Mutating an antibody Fv against the antidote protein HigA

The target is the addiction module antidote protein HigA from Pseudomonadota: MKNLEALHPGMVLKTMFLEPLKLSVYRVAKDIHVPQTRLSQIIAGERAITPDTALRLSKYFGLEEIFWLELQAVYDLAKQKALMKEELDAIQPFQPKNL

The starting Fv, numbered sequentially along each chain: VH: DVQLQESGPSLVKPSQTLSLTCSVTGDSIALGFWSWIRKFPGNRLEYMGYVYADTLKRYNPSLKSRISITRDTSKNQYYLDLNSVTTEDTATYYCANQETGYWGQGTLVTVSA VL: DIVLTQSPATLSVTPGNSVSLSCRASQSVKGFLHWYQQKSHESPRLLIKAVDTRESGIPSRFSGSGSGTDFTLSINSVETEDFGMYFCQQLNLSTSTFGGGTKLEIK

The predicted pose of the binder on its target:
Amino acid sequence: MKNLEALHPGMVLKTMFLEPLKLSVYRVAKDIHVPQTRLSQIIAGERAITPDTALRLSKYFGLEEIFWLELQAVYDLAKQKALMKEELDAIQPFQPKNL
Amino acid sequence: DVQLQESGPSLVKPSQTLSLTCSVTGDSIALGFWSWIRKFPGNRLEYMGYVYADTLKRYNPSLKSRISITRDTSKNQYYLDLNSVTTEDTATYYCANQETGYWGQGTLVTVSA
Amino acid sequence: DIVLTQSPATLSVTPGNSVSLSCRASQSVKGFLHWYQQKSHESPRLLIKAVDTRESGIPSRFSGSGSGTDFTLSINSVETEDFGMYFCQQLNLSTSTFGGGTKLEIK
């Protein structure tokens, strides 16, 4: 759970950008033109980063457009795999016929 | 205390693949941004790239077709593979954690016929 | 790519005097700007993180400043242990480049 929480894109935004750059949630939300509550929920790990927010953040911080969605996918997959390990283990890989 | 240590061959022939290992102690590599940097003769530093989790990677565009950075969390190690090396790839190679700014001791790799 | 130009290439100083090292970016730095010290046969050591945040254990005589394209590392009252190479780095998890370095040497 500790490692999963640290994988949330909001944690990366907080610890790798806001804190070191001394940026407030208010300032960033204002500058990227989103409600402050959206950004505060993301940083709290309560809200996913959507494509709209991802594009705004990537533009703001000079990152590739896909960056925040890749972080979100890493988190979503880690969370989902923890929830359904037995179900996944029961799925057999497709085995193509000899051709 | 986190420590990083590079290992691998000190001599590689042109056209071969340069493969290095970074062994990390004192912290898990499951989290964080784990990078490779090299220093050429003449003190020029070049950022090579990083890996985050298993699948998120960013590479210097000048190396993109030749570089691969991977990790093995069970060994707490991450790796550099640089394909098709030339004498211009002779450098001291460092592994580093991008967040903490801690670097390994560096390992000199010479590419020579 | 953002090119970082450090000047001067070599800076000679008498211990006790103060110096400033320059790092100029070819375009505005959107992420972080870090300063490293590297002594002979050692790994780079992070001195200043994010323009002006001194790392733990770094003496208060080191300070960083700047914004946009112009950045400065200041060393007040240089000590003999301060001689060596100094590099700036810009990075933002998408791109990173280093300056060419400034050698700080005894006058």

All structures and outcomes here come from a computational model, so they are plausible predictions that no measurement has confirmed.

Round 1 tries VH p.Tyr50Val + p.Leu56Lys, and the variant is predicted to bind far more weakly than the start. In the starting CDR-H2, Leu56 rests against HigA Glu70 and Leu71, while Tyr50 grazes HigA Phe67. The model cannot place the variant reliably. Lost hydrophobic surface may be responsible, but the two mutations cannot be separated.

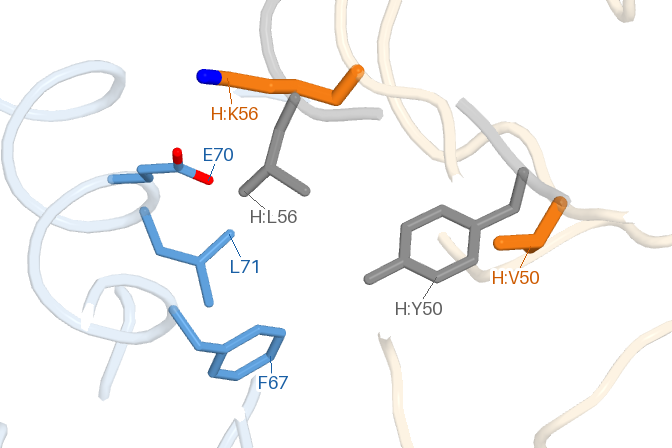
VH p.Tyr50Val + p.Leu56Lys near HigA Phe67, Glu70 and Leu71, with old side chains gray, new ones orange and target residues blue. These views use one predicted model apiece and draw its polar contacts as dashes; the description keeps to bonds found in a majority of the models.

In round 2, VH p.Ala53Gly + VL p.Ser94Thr is favored by the calculation and becomes the current lead. VH position 53 only brushes HigA Val74 either way. In CDR-L3, serine meets just HigA Leu63, whereas threonine, with its extra methyl, also reaches Glu64 and Phe67. Packing shifts elsewhere too: VH Tyr52 gains HigA Val74, for example, and VH Phe33 loses HigA Met16. Threonine offers the more visible explanation, though glycine may contribute.

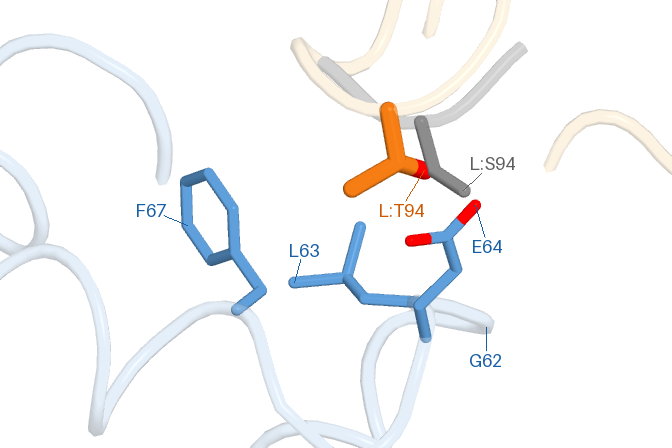
VL p.Ser94Thr beside HigA Gly62, Leu63, Glu64 and Phe67.

Round 3, VL p.Lys30Arg + p.Ala50Gly, is strongly disfavored against the current lead. In CDR-L1, lysine lies along HigA Phe61 and Gly62, but arginine retains only Gly62. In CDR-L2, glycine gives up alanine's contact with HigA Pro20, and the hydrogen bond from VL Thr53 to HigA Lys22 also disappears. Charge is conserved, so poorer packing is the likelier cause.

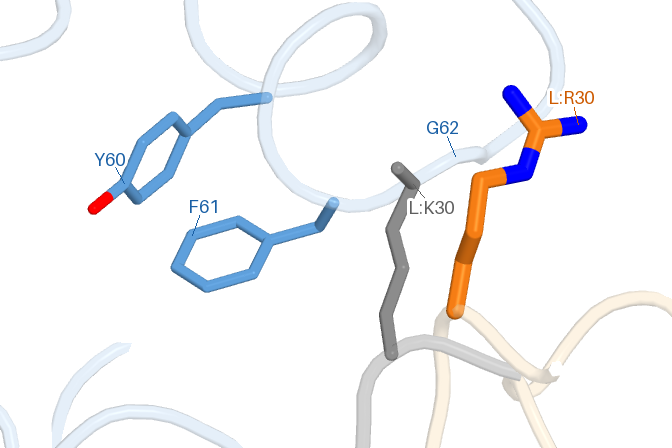
VL p.Lys30Arg beside HigA Tyr60, Phe61 and Gly62.

Round 4 combines VH p.Phe33Asp + p.Asp54Ala + p.Arg58Tyr + VL p.Lys30Glu, and predicted binding is much weaker. In the current lead, VH Phe33 covers HigA Val12 and Leu71, VH Arg58 pairs with HigA Glu64 and Glu70, and VL Lys30 lies on HigA Phe61 and Gly62; VH Asp54 only skims HigA Lys81. No dependable complex emerges for the variant. Putting a carboxylate against hydrophobic residues and removing the arginine's charge could both be costly.

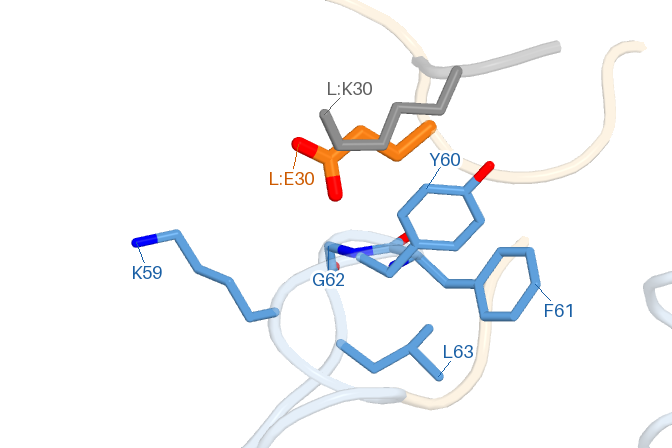
VL p.Lys30Glu, overlaid on the earlier design's pose, with HigA Lys59 through Leu63.

VH p.Ala30Gly, alone in round 5, is predicted to bind more weakly. This CDR-H1 position has only glancing contact with HigA Leu7 before and after, so local contacts do not explain the result. Farther away, VL Thr53 loses its hydrogen bond to HigA Lys22 and VL Thr94 leaves HigA Leu63, perhaps because a more flexible loop lets the Fv sit differently.

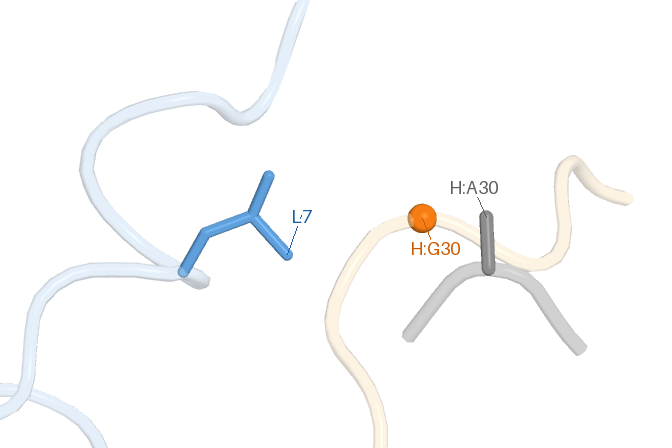
VH p.Ala30Gly next to HigA Leu7.

Round 6 makes VH p.Arg58Glu, which the calculation strongly disfavors. The CDR-H2 arginine forms salt bridges with HigA Glu64 and Glu70, and with glutamate there the model finds no convincing binding mode. Repulsion has probably replaced attraction, and as a single mutation this is direct evidence that the position matters in the model.

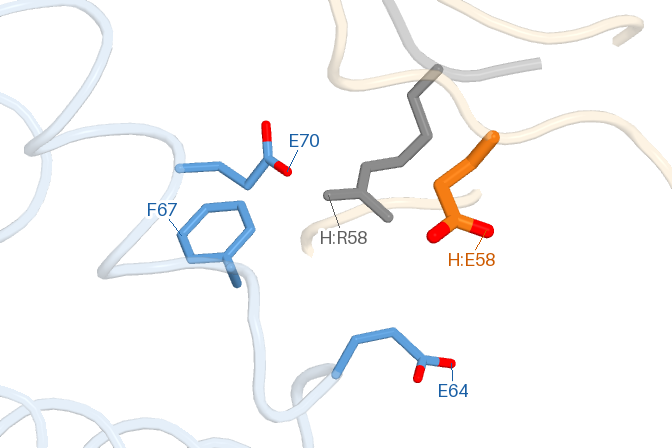
VH p.Arg58Glu with HigA Glu64, Phe67 and Glu70.

For round 7, VH p.Leu31Met + p.Arg58His + VL p.Phe32Tyr + p.Thr94Ile, the prediction is far weaker binding. VL Tyr32 adds hydrogen bonds to the backbone of HigA Met16 and Phe17, VL Ile94 keeps threonine's partners, and VH Met31 trades HigA Leu7 for Asn3. However, VH His58, shorter than arginine and mostly neutral, loses the salt bridges and scarcely reaches HigA Glu64. That loss plausibly outweighs the new hydrogen bonds.

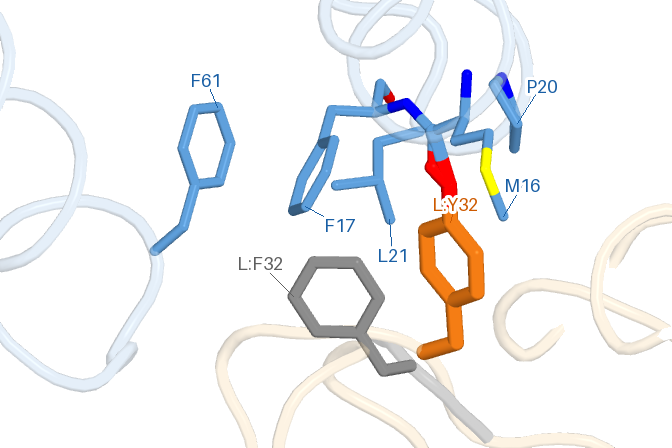
VL p.Phe32Tyr among HigA Met16, Phe17, Pro20, Leu21 and Phe61.

Round 8 brings VL p.Glu55Met and leaves predicted binding essentially unchanged. Neither side chain at this CDR-L2 position makes lasting contact with HigA, and the mutation is not kept.

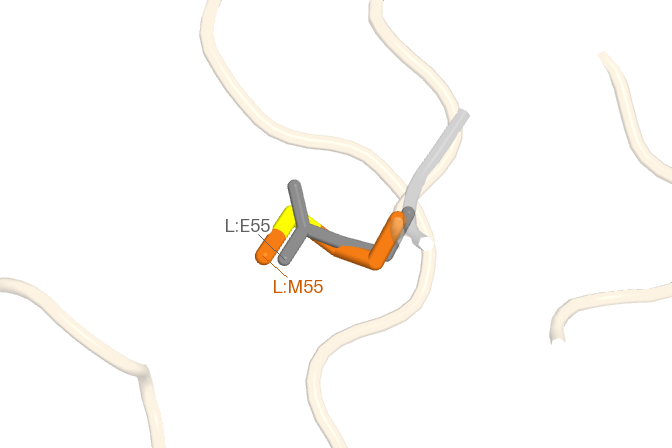
VL p.Glu55Met, with no HigA residue close enough to draw.

With VL p.Leu91Asn in round 9, the Fv is predicted to bind more tightly and becomes the current lead. Neither residue engages HigA consistently, so contacts do not account for the gain; an effect on the shape of CDR-L3 is one possibility. The hydrogen bond from VL Thr53 to HigA Lys22 is lost here too, suggesting that it is dispensable.

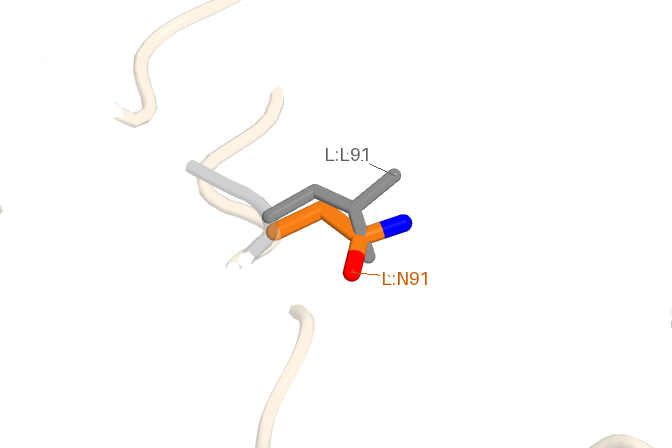
VL p.Leu91Asn, with no HigA residue within drawing range.

Round 10, VH p.Glu99Asp, is neither favored nor disfavored, and the current lead stands. Both acids lie against HigA Met16 from CDR-H3, so this contact seems to tolerate a side chain shorter by one methylene.

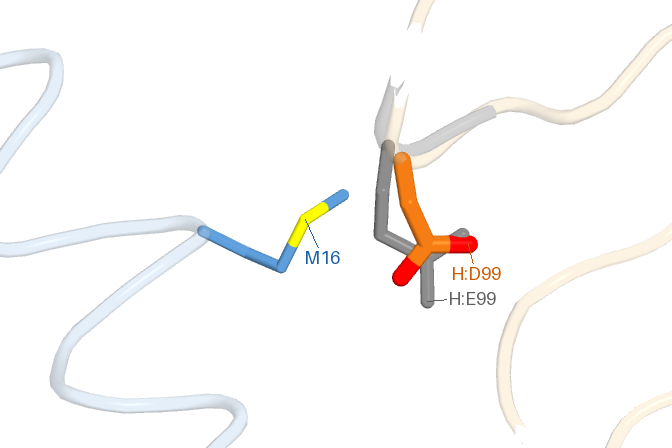
VH p.Glu99Asp against HigA Met16.

Round 11 introduces VH p.Leu31Asn + p.Tyr50Lys + p.Tyr52Ser + VL p.Leu93Phe, and computed binding weakens sharply. VH Tyr52 spans HigA Val12, Leu71 and Val74 and hydrogen-bonds to the backbone of HigA Leu7, whereas serine hardly reaches Val74. VH Leu31 covers HigA Asn3, Ala6 and Leu7, of which asparagine keeps only Leu7. VH Lys50 loses tyrosine's faint contact with HigA Phe67, while VL Phe93 retains leucine's partners. Stripping hydrophobic contact from VH is the likeliest cause.

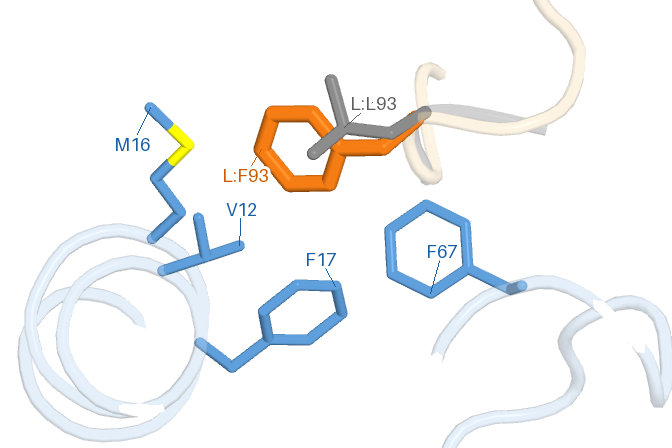
VL p.Leu93Phe among HigA Val12, Met16, Phe17 and Phe67.

Round 12 tries VL p.Glu55Met on the current lead, now carrying VL Asn91, and the calculation is indifferent. The position still has no stable partner on HigA with either side chain, and glutamate stays.

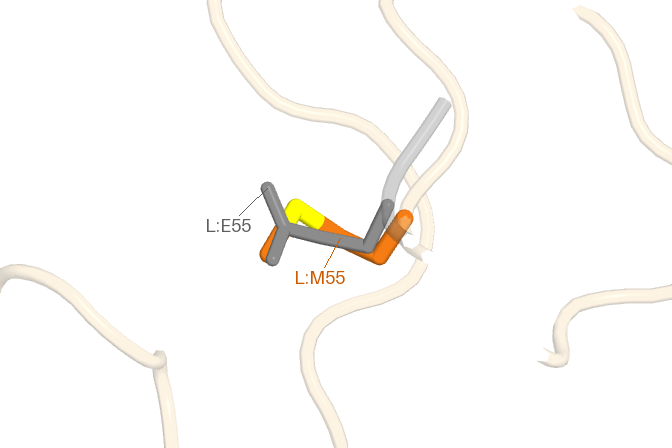
VL p.Glu55Met, with no target residue near enough to show.

In round 13, VH p.Leu31Phe + p.Asp54Lys + VL p.Ala50Lys + p.Thr94Ile is heavily disfavored. In the current lead VH Asp54 forms a salt bridge with HigA Lys81, so lysine there brings two positive charges together. VL Lys50 keeps HigA Pro20 but loses Leu21. VH Phe31 and VL Ile94 preserve their predecessors' contacts, although VL Asn92 loses its hydrogen bond to the HigA Gly62 backbone and VL Leu93 leaves HigA Phe17. The lysines are the natural suspects, but neither is tested alone.

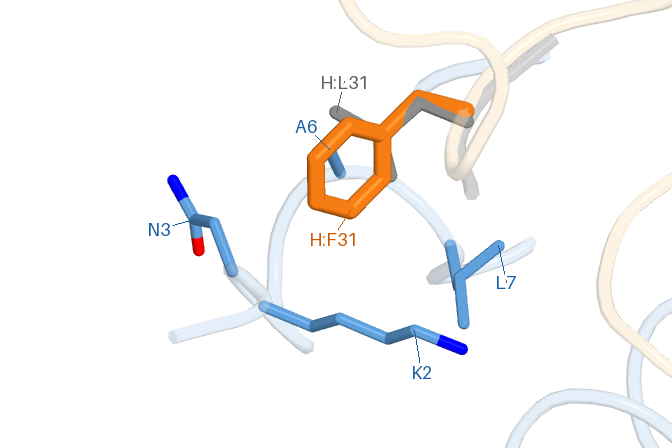
VH p.Leu31Phe beside HigA Lys2, Asn3, Ala6 and Leu7.

Round 14 makes VH p.Gln98Asp + p.Glu99Asp + VL p.Ala50Phe + p.Thr95Ser, which is predicted to bind more tightly and takes over as the current lead. VL Phe50 meets HigA Pro20 and Leu21, as alanine does, but offers them a broader nonpolar face. The VH aspartates keep the earlier contacts with HigA Met16, marginal at position 98. VL position 95 remains out of steady contact, while its neighbor Thr94 gains a hydrogen bond to the HigA Glu64 backbone. The ring and that bond could both help, but no single mutation can be credited.

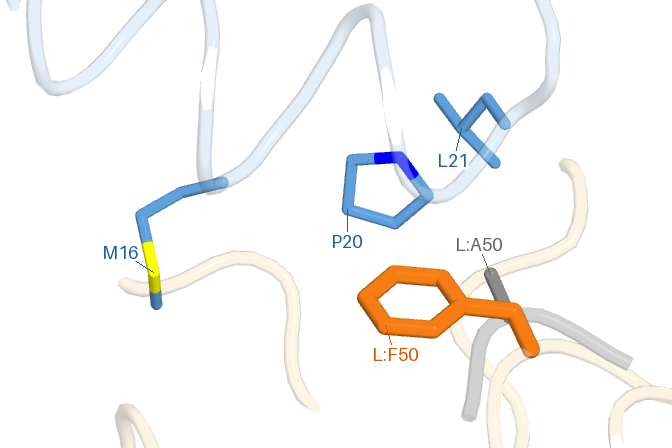
VL p.Ala50Phe with HigA Met16, Pro20 and Leu21.

Round 15 pairs VH p.Leu56Arg + VL p.Asn92Leu, and the variant is predicted to bind much more weakly. Where leucine simply rests on HigA Glu70, VH Arg56 adds salt bridges to HigA Glu64 and Glu70 and contact with Phe67. VL Leu92, however, loses asparagine's hydrogen bond to the HigA Gly62 backbone and its packing against Leu63. Losing that anchor may cost more than a second arginine can recover from acids that VH Arg58 already serves.

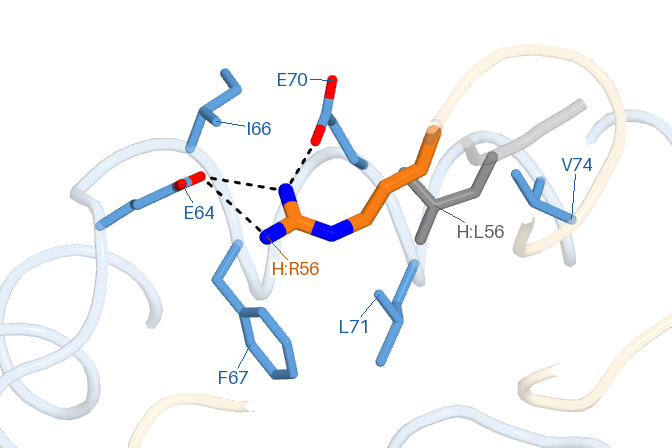
VH p.Leu56Arg near HigA Glu64, Phe67, Glu70 and Leu71.

The best design overall comes from round 14 and is predicted to bind far more tightly than the start, with a confidently modelled interface. It carries VH p.Ala53Gly + p.Gln98Asp + p.Glu99Asp and VL p.Ala50Phe + p.Leu91Asn + p.Ser94Thr + p.Thr95Ser.

Its sequence: VH: DVQLQESGPSLVKPSQTLSLTCSVTGDSIALGFWSWIRKFPGNRLEYMGYVYGDTLKRYNPSLKSRISITRDTSKNQYYLDLNSVTTEDTATYYCANDDTGYWGQGTLVTVSA VL: DIVLTQSPATLSVTPGNSVSLSCRASQSVKGFLHWYQQKSHESPRLLIKFVDTRESGIPSRFSGSGSGTDFTLSINSVETEDFGMYFCQQNNLTSSTFGGGTKLEIK

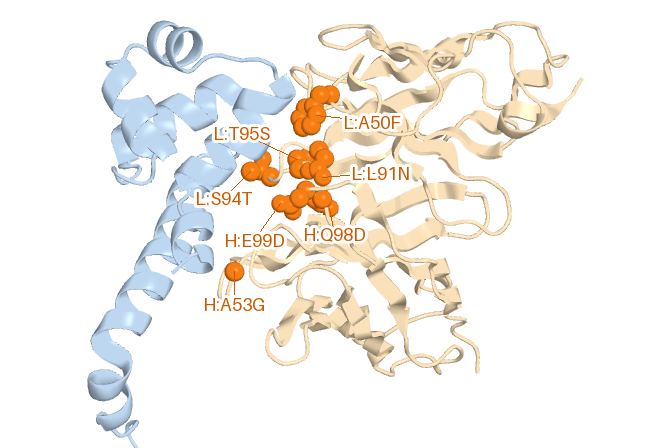
The whole final complex, with HigA pale blue, the Fv pale orange and side chains that differ from the start as orange spheres.

The predictions favor a binder that covers HigA's helices with hydrophobic side chains. In VH, Leu31 lies on HigA Ala6 and Leu7, Phe33 on HigA Val12, and Tyr52 across HigA Leu7, Val12, Leu71 and Val74. In VL, Phe32, Phe50 and Leu93 together cover HigA Met16, Phe17, Pro20, Leu21, Phe61 and Phe67.

Around that surface, the calculation favors matched polar partners, most clearly arginine at VH 58 facing HigA Glu64 and Glu70. The favored designs also keep VL Asp52 opposite HigA Lys22 and follow the HigA stretch from Phe61 to Glu64 with VL Lys30, Asn92 and Thr94, the last two hydrogen-bonding to its backbone in the best design. Asparagine at VL 91 is preferred to leucine for reasons the contacts do not reveal.

On single-mutation evidence, the predictions argue against glutamate at VH 58 and glycine at VH 30. The combined mutations warn, less certainly, against replacing VH aromatics with small or charged residues, placing lysine opposite HigA Lys81, and giving up VL Asn92. New hydrogen bonds or salt bridges elsewhere do not rescue the modelled variants that lose these anchors.